Nanobody design against an SH3 and PX domain-containing protein 2A-like target

The site poses a problem of mixed chemistry. Acidic side chains, which are costly to bury without polar partners, lie close to aromatic and aliphatic ones that favor being covered. The target is a portion, possibly one domain, of SH3 and PX domain-containing protein 2A-like from Boreoeutheria. All structures and binding outcomes here are computational estimates, and none has been measured.

Target sequence: MILEQYVVVSNYKKQENSELSLQAGEVVDVIEKNESGWWFVSTSEEQGWVPATYLEAQNGTRDDSDINTSKTGDGKGLQVQGVG

Starting nanobody: QVQLVESGGGSVQAGGSLRLSCAASGSFDSIMWMGWFRQAPGKEREGVAALYTVRARPYYADSVKGRFTVSLDNAKNTVYLQMNSLKPEDTALYYCAARELGRGGPGPFGGISYWGQGTQVTVSA

Backbone model:
């Protein structure tokens, strides 16, 4: 499975231990998106939950994005569930 | 539906080790998070350890960090909890849990979709 990469567009300071602080310009892998706009992301050294509004898709791909990837508005891009 | 079946519980003396197993069966297309919880008598159930099945590090409650290790065998759809240096306060009913993708959030053990029946761990002084 190939994880989507996003770029951090603004600095974020974590508020709780399960979250991740980010600096603008960092690239993260997105592992899980929830309906409340929190995404679980990973860098090479760290992982944690961040608000999705601090992230922007790096290349804007819509790769199979219409497969009910949780077209729940913003966070879409969840890779296909269930296919293969 | 996903079914979770735990095994490996038992009684040991303090300082001992146990390894719990949880075999998962059924449809897992949306399951990418599995973890362990425990509940001691008279206490609330608490998260112990969890991992994602892809590119994420396992994570642990502070009370077990350094003593417990969670791991996954994808070929067997089985998650394990290795418990070392056990203490009497680790005595509890231990549950395997799985979460459907999208149900997670800050507060790292929420959003559970499926529970096992539990396996008892008893640690005597």
């Amino acid at each position: 499975m190939i994880l989507e990469q996003y770029v951090v567009v603004s600095n974020y300071k974590k508020q709780e231990n399960s979250e991740l602080s980010l600096q603008a310009g960092e690239v993260v892998d997105v592992i899980e998106k929830n309906e409340s706009g929190w995404w679980f992301v990973s860098t090479s050294e760290e992982q944690g939950w961040v608000p999705a509004t601090y992230l922007e898709a790096q290349n804007g791909t819509r790769d199979d994005s219409d497969i009910n990837t949780s077209k729940t508005g913003d966070g879409k891009g969840l890779q296909v569930q269930g296919v293969g | 539906q996903v079914q979770l079946v735990e095994s490996g519980g038992g009684s040991v003396q303090a300082g001992g080790s146990l390894r719990l197993s949880c075999a998962a069966s059924g449809s897992f297309d949306s399951i990418m998070w599995m973890g362990w919880f425990r509940q001691a008598p008279g206490k609330e159930r608490e998260g112990v350890a969890a991992l994602y099945t892809v590119r994420a590090r396992p994570y642990y409650a502070d009370s077990v960090k350094g003593r417990f290790t969670v791991s996954l065998d994808n070929a067997k759809n089985t998650v394990y909890l290795q418990m070392n240096s056990l203490k009497p306060e680790d005595t509890a009913l231990y549950y395997c849990a799985a979460r459907e993708l999208g149900r997670g959030g800050p507060g790292p053990f929420g959003g559970i979709s499926y529970w096992g029946q539990g396996t008892q761990v008893t640690v005597s002084a």

Numbering runs sequentially along each chain, not by an antibody scheme. Initially, the binder's CDR2 uses Tyr52 to cover target Ile31, Glu32 and Phe40, and Arg57 to reach the target's Ser44–Glu45 loop. In CDR3, binder Arg99 pairs with target Glu32, and a glycine-rich stretch leads to Pro106, which lies against target Trp38 and Trp49. Each step makes replacements in the reference, the best binder so far.

Gly102Phe likely makes the nanobody a looser binder than the starting reference. This CDR3 glycine hydrogen-bonds to target Glu32 through its backbone, and the variant cannot be placed reliably on the target. A bulky ring may crowd that close approach or restrict the loop's shape. The reference stays.

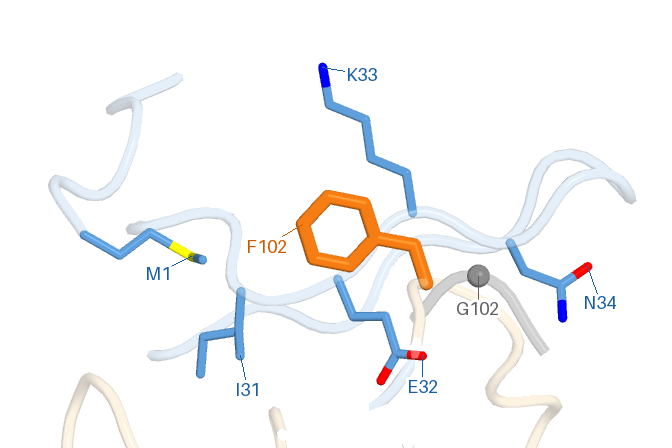
Gly102Phe near target Ile31, Glu32 and Lys33, with the old side chain in gray, the new one in orange and target residues in blue. These views use one predicted model apiece and draw its polar contacts as dashes; the description keeps to bonds found in a majority of the models.

Against the target, the Pro108Phe variant is predicted to perform better than the reference. The CDR3 proline only grazes target Ser18, whereas phenylalanine rests against it. The larger ring plausibly fills spare room, though removing proline could also relax the loop. This variant becomes the reference.

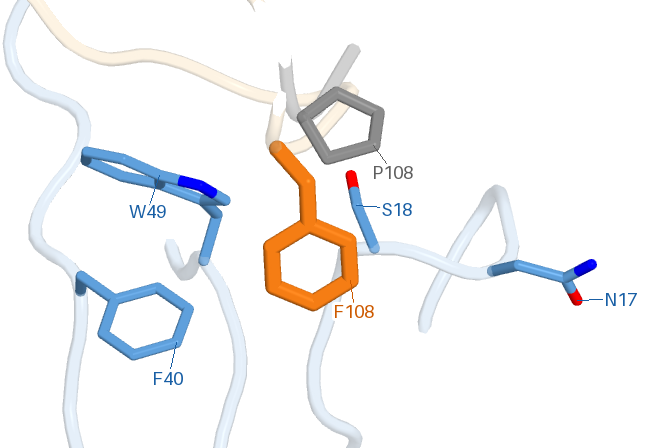
Pro108Phe with target Asn17, Ser18, Phe40 and Trp49.

With Leu101His and Gly104Phe, the complex is expected to be much less stable. In the reference CDR3, Leu101 leans on target Glu32, and the Gly104 backbone hydrogen-bonds to target Glu32 and Asn34. The variant has no dependable binding geometry. Bulk at another closely held glycine is a possible cause, but histidine may contribute too. Neither is kept.

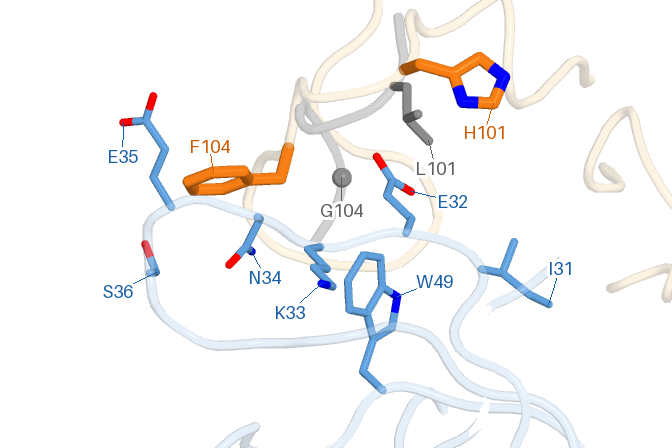
Leu101His and Gly104Phe overlaid on the earlier pose, near target Glu32, Lys33 and Asn34.

The predicted change in binding for Gly102Asn, Arg103Tyr, Gly105Arg and Gly107Tyr together is a large decrease. All four CDR3 positions hydrogen-bond through the backbone: 102 and 103 to target Glu32, 105 to target Trp49, and 107 to target Glu16 and Ser18. Such bonds depend on loop shape, which losing three glycines could disturb. No clear pose emerges, and the set is dropped.

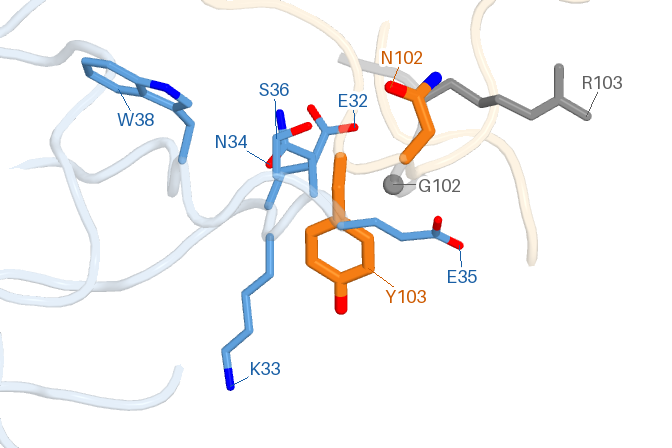
Gly102Asn and Arg103Tyr overlaid on the earlier pose, near target Glu32, Asn34 and Glu35.

Pro106Phe alone likely gives a far looser binder. The proline sits against target Trp38 and Trp49, while the phenylalanine variant finds no convincing fit. Tryptophan faces are good partners for proline's compact, rigid ring, and hydrophobicity alone appears to be no substitute. Proline stays.

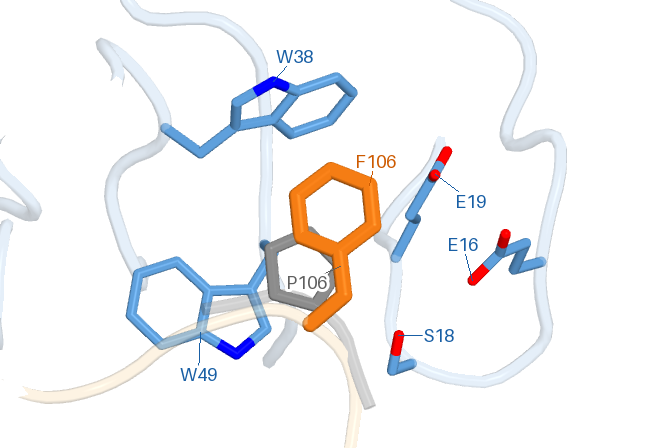
Pro106Phe with target Glu19, Trp38 and Trp49.

The variant carrying Gly104Ile and Pro106Ala is predicted to perform far worse than the reference. It puts a branched side chain where the binder backbone meets target Glu32 and Asn34, and removes the ring that touches target Trp38 and Trp49. Either could explain why its position on the target is unresolved. Both are discarded.

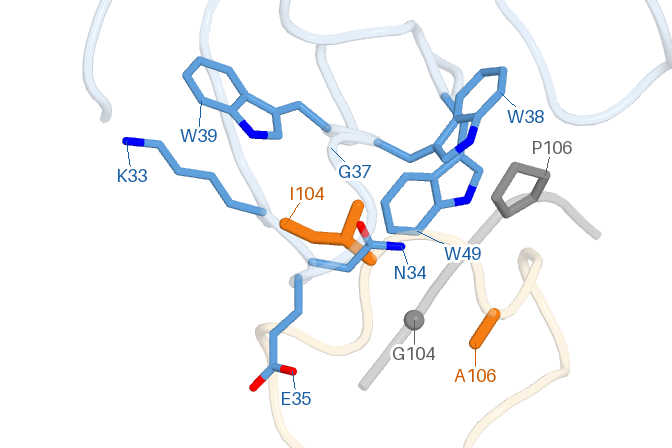
Gly104Ile and Pro106Ala overlaid on the earlier pose, near target Asn34, Trp38 and Trp49.

If the binder acquires Tyr52Trp, Val54Thr, Pro58Arg and Arg99Val, the modelled complex is much less stable. Binder Val54 and Pro58 make only glancing contacts, but Tyr52 hydrogen-bonds to target Glu32 and Arg99 forms a salt bridge with it. Tryptophan lacks the hydroxyl and valine the charge, so the acid may be left short of partners. There is no reliable pose to confirm this, and the reference stands.

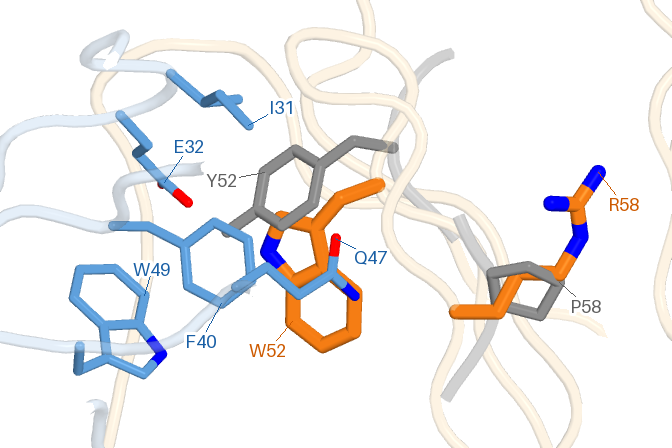
Tyr52Trp and Pro58Arg overlaid on the earlier pose, near target Glu32, Phe40 and Gln47.

For Tyr52Gln with Arg103Lys, computed binding falls sharply. Glutamine can hydrogen-bond but lacks the ring that covers target Ile31 and Phe40. Lysine keeps the charge at a position that meets target Glu32 through its backbone, so it looks the milder change. The variant's placement is uncertain, and the pair is not kept.

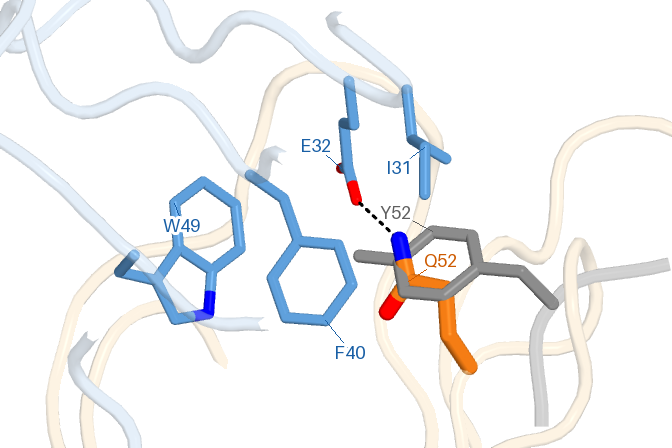
Tyr52Gln with target Ile31, Glu32 and Phe40.

Arg99Gly with Arg103Lys likely loosens binding greatly. Glycine removes the side chain that forms the salt bridge to target Glu32, and no trustworthy pose results. That loss is a natural suspect, although the lysine shared with the previous step is not ruled out here. The reference is unchanged.

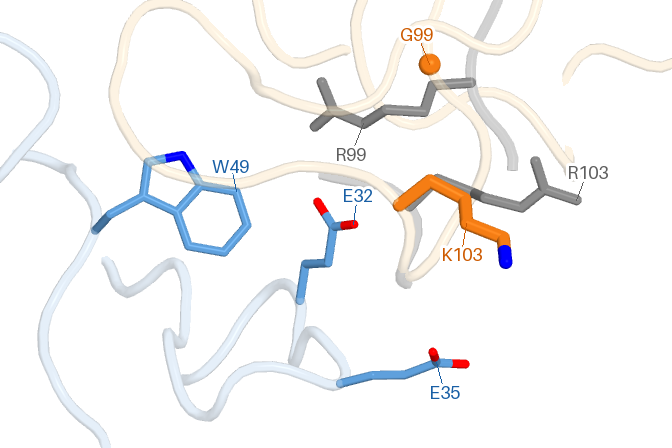
Arg99Gly and Arg103Lys with target Glu32, Glu35 and Trp49.

A variant combining Met32Phe, Val54Phe, Arg55Val and Arg103Lys is predicted to outperform the reference. In CDR2, Val54 only brushes target Leu3 and Ile31, whereas Phe54 settles against both and target Met1. Val55 gives up a salt bridge to target Asp29 to touch target Ile31, and binder Tyr59 gains contact with target Phe40. CDR1 position 32 has no consistent contact before or after. Lys103 keeps the backbone bond to target Glu32, making it a less likely culprit in the previous two steps. Better nonpolar coverage could explain the gain, though no replacement is isolated. All four enter the reference.

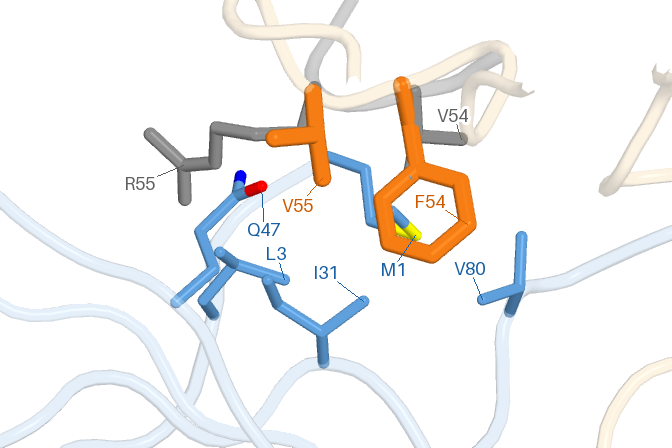
Val54Phe and Arg55Val near target Met1, Leu3 and Ile31, with the old binder overlaid on the new pose.

With Gly105Asp and Ser113Thr, the complex is expected to be more stable. Neither new CDR3 residue holds a lasting target contact, and position 105 loses its backbone bond to target Trp49. The loop's contacts shift instead. Binder Gly107 switches from target Ser18 to Trp49, Gly102 gains a backbone-to-backbone bond with target Glu35, and Pro106 also touches target Asn34. Binder Lys103 and Gly104 release target Glu32. The benefit seems indirect, perhaps a better-seated loop, and cannot be assigned to either replacement. Both are carried forward.

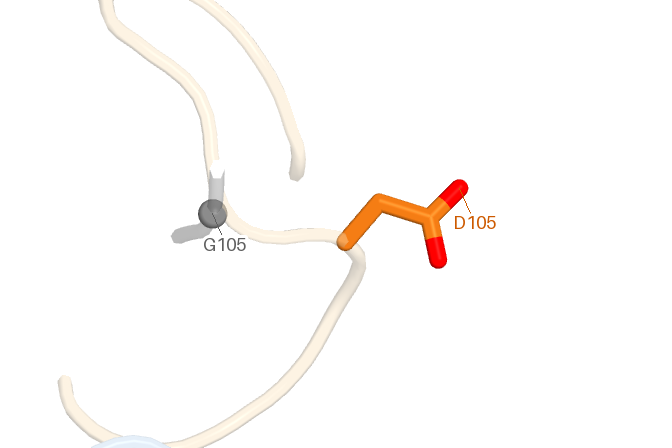
Gly105Asp with the old binder overlaid on the new pose, and no target residue close enough to be drawn.

Arg57Ile with Lys103Arg brings a large predicted decrease in binding. Binder Arg57 hydrogen-bonds to the backbone of target Ser44 and Glu45 and lies along target Glu45 and Gln47, while Lys103 only skims target Asn34 and Glu35. No clear pose is found. Since earlier references accommodate Arg103, the short, nonpolar isoleucine is the likelier cause. The reference stays.

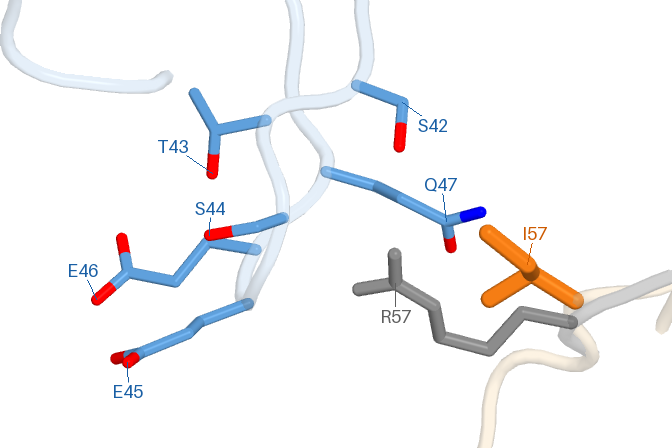
Arg57Ile overlaid on the earlier pose, near target Ser44, Glu45 and Gln47.

Phe54Ile, Val55Arg, Arg57Ile and Pro106Ser together likely make a much looser binder. They alter the cover over target Met1, Leu3 and Ile31, the reach to target Ser44 and Glu45, and the ring against both target tryptophans. With so much changed and no dependable geometry, the causes cannot be separated. None is retained.

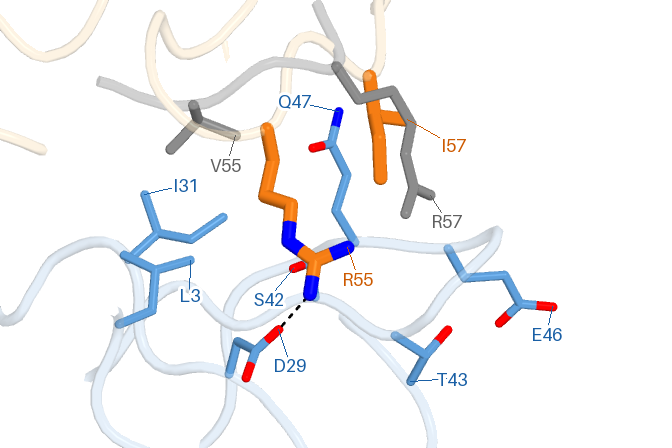
Val55Arg and Arg57Ile with target Asp29, Ile31 and Gln47.

The variant with just Val55Arg and Arg57Ile is predicted to perform far worse than the reference. Binder Arg55 trades contact with target Ile31 for contact with target Leu3, a salt bridge to Asp29 and a hydrogen bond to Ser42. Binder Ile57 still touches target Gln47 and keeps the backbone bond to it, but loses target Ser44 and Glu45. The new polar contacts apparently cannot repay those losses, and the pair is dropped.

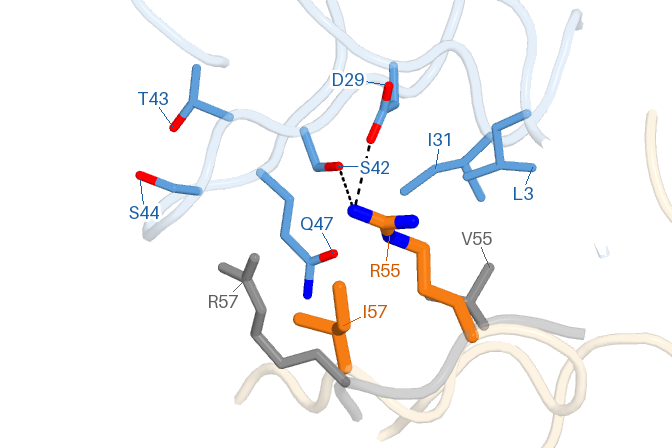
Val55Arg and Arg57Ile with target Leu3, Asp29, Ser42 and Gln47.

Given Tyr52Asn, Tyr59Met, Arg99Lys and Gly107His, the complex is computed to be far less stable. Both tyrosine rings on target Phe40 are removed, the salt-bridge partner of target Glu32 is shortened, and a side chain appears where the binder backbone meets target Trp49. The pose is uncertain, so whether lysine alone could serve at 99 remains open. The reference holds.

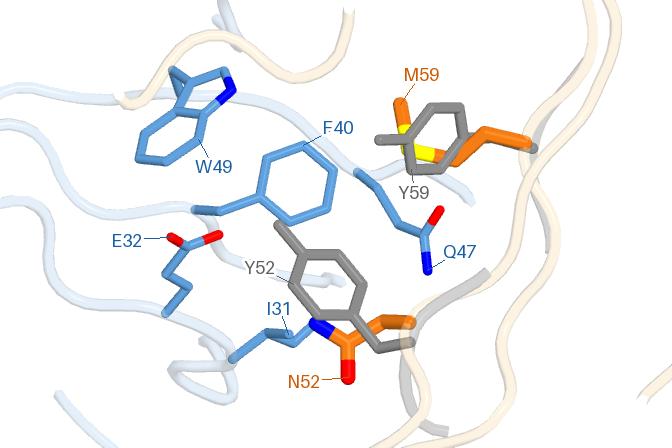
Tyr52Asn and Tyr59Met overlaid on the earlier pose, near target Ile31, Glu32 and Phe40.

For Tyr52Met with Arg57Ile, predicted binding drops steeply. Both CDR2 positions become nonpolar, giving up the side-chain groups that hydrogen-bond to target Glu32 and the Ser44–Glu45 backbone. The lack of a reliable pose is consistent with this surface needing polar partners as well as cover. Neither is kept.

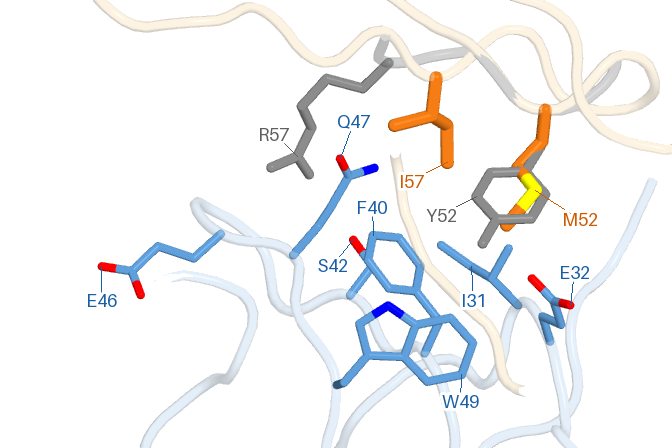
Tyr52Met and Arg57Ile overlaid on the earlier pose, near target Glu32, Phe40 and Gln47.

Phe54Leu with Pro106Met likely yields a far looser binder. Leu54 only grazes target Met1, where phenylalanine spans target Met1, Leu3 and Ile31. Met106 still meets both target tryptophans but exchanges target Asn34 for Glu19. Binder Lys103 and Gly104 regain backbone bonds to target Glu32, while binder Tyr59 loses target Phe40 and binder Gly102 loses target Glu35. Thinner coverage and a less rigid loop may both contribute, and the reference stays.

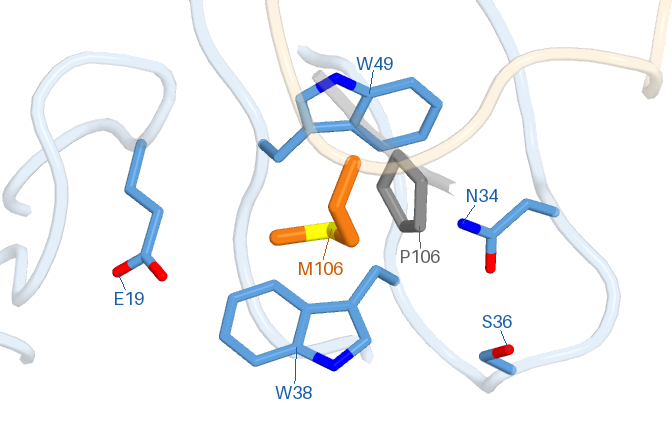
Pro106Met with target Glu19, Asn34, Trp38 and Trp49.

The best design overall carries Met32Phe, Val54Phe, Arg55Val, Arg103Lys, Gly105Asp, Pro108Phe and Ser113Thr. It is predicted to bind far better than the start, with a confidently modelled interface.

Final nanobody: QVQLVESGGGSVQAGGSLRLSCAASGSFDSIFWMGWFRQAPGKEREGVAALYTFVARPYYADSVKGRFTVSLDNAKNTVYLQMNSLKPEDTALYYCAARELGKGDPGFFGGITYWGQGTQVTVSA

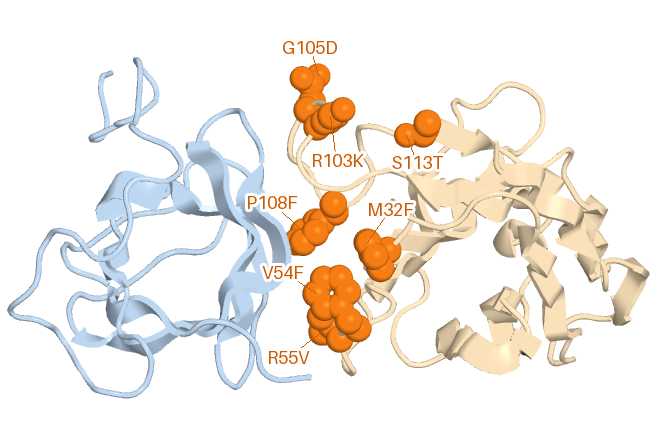
The final complex, with the target in pale blue, the binder in pale orange and side chains that differ from the start as orange spheres.

The predictions favor a binder that supplies polar partners for target Glu32 and the Ser44–Glu45 loop. Binder Tyr52 offers Glu32 a hydroxyl while covering target Ile31 and Phe40, Arg99 offers it a positive charge, and Leu101 shields it. Binder Arg57 has the length and hydrogen-bond donors to reach the loop. These positions are only ever changed alongside others, so their individual importance is inferred.

On the nonpolar surfaces, the predictions favor binder Phe54 and Val55 over target Met1, Leu3 and Ile31, Tyr59 on target Phe40, and Phe108 against target Ser18 and Phe40. Phe108 is the only gain shown by a single replacement. CDR3 fares best with Pro106 against target Trp38 and Trp49 and with glycines at 102, 104 and 107, whose backbones make the hydrogen bonds, while position 105 accepts aspartate. The changes to avoid, on these predictions, are adding bulk at those three glycines, replacing Pro106, and stripping the polar groups from binder positions 52, 57 and 99.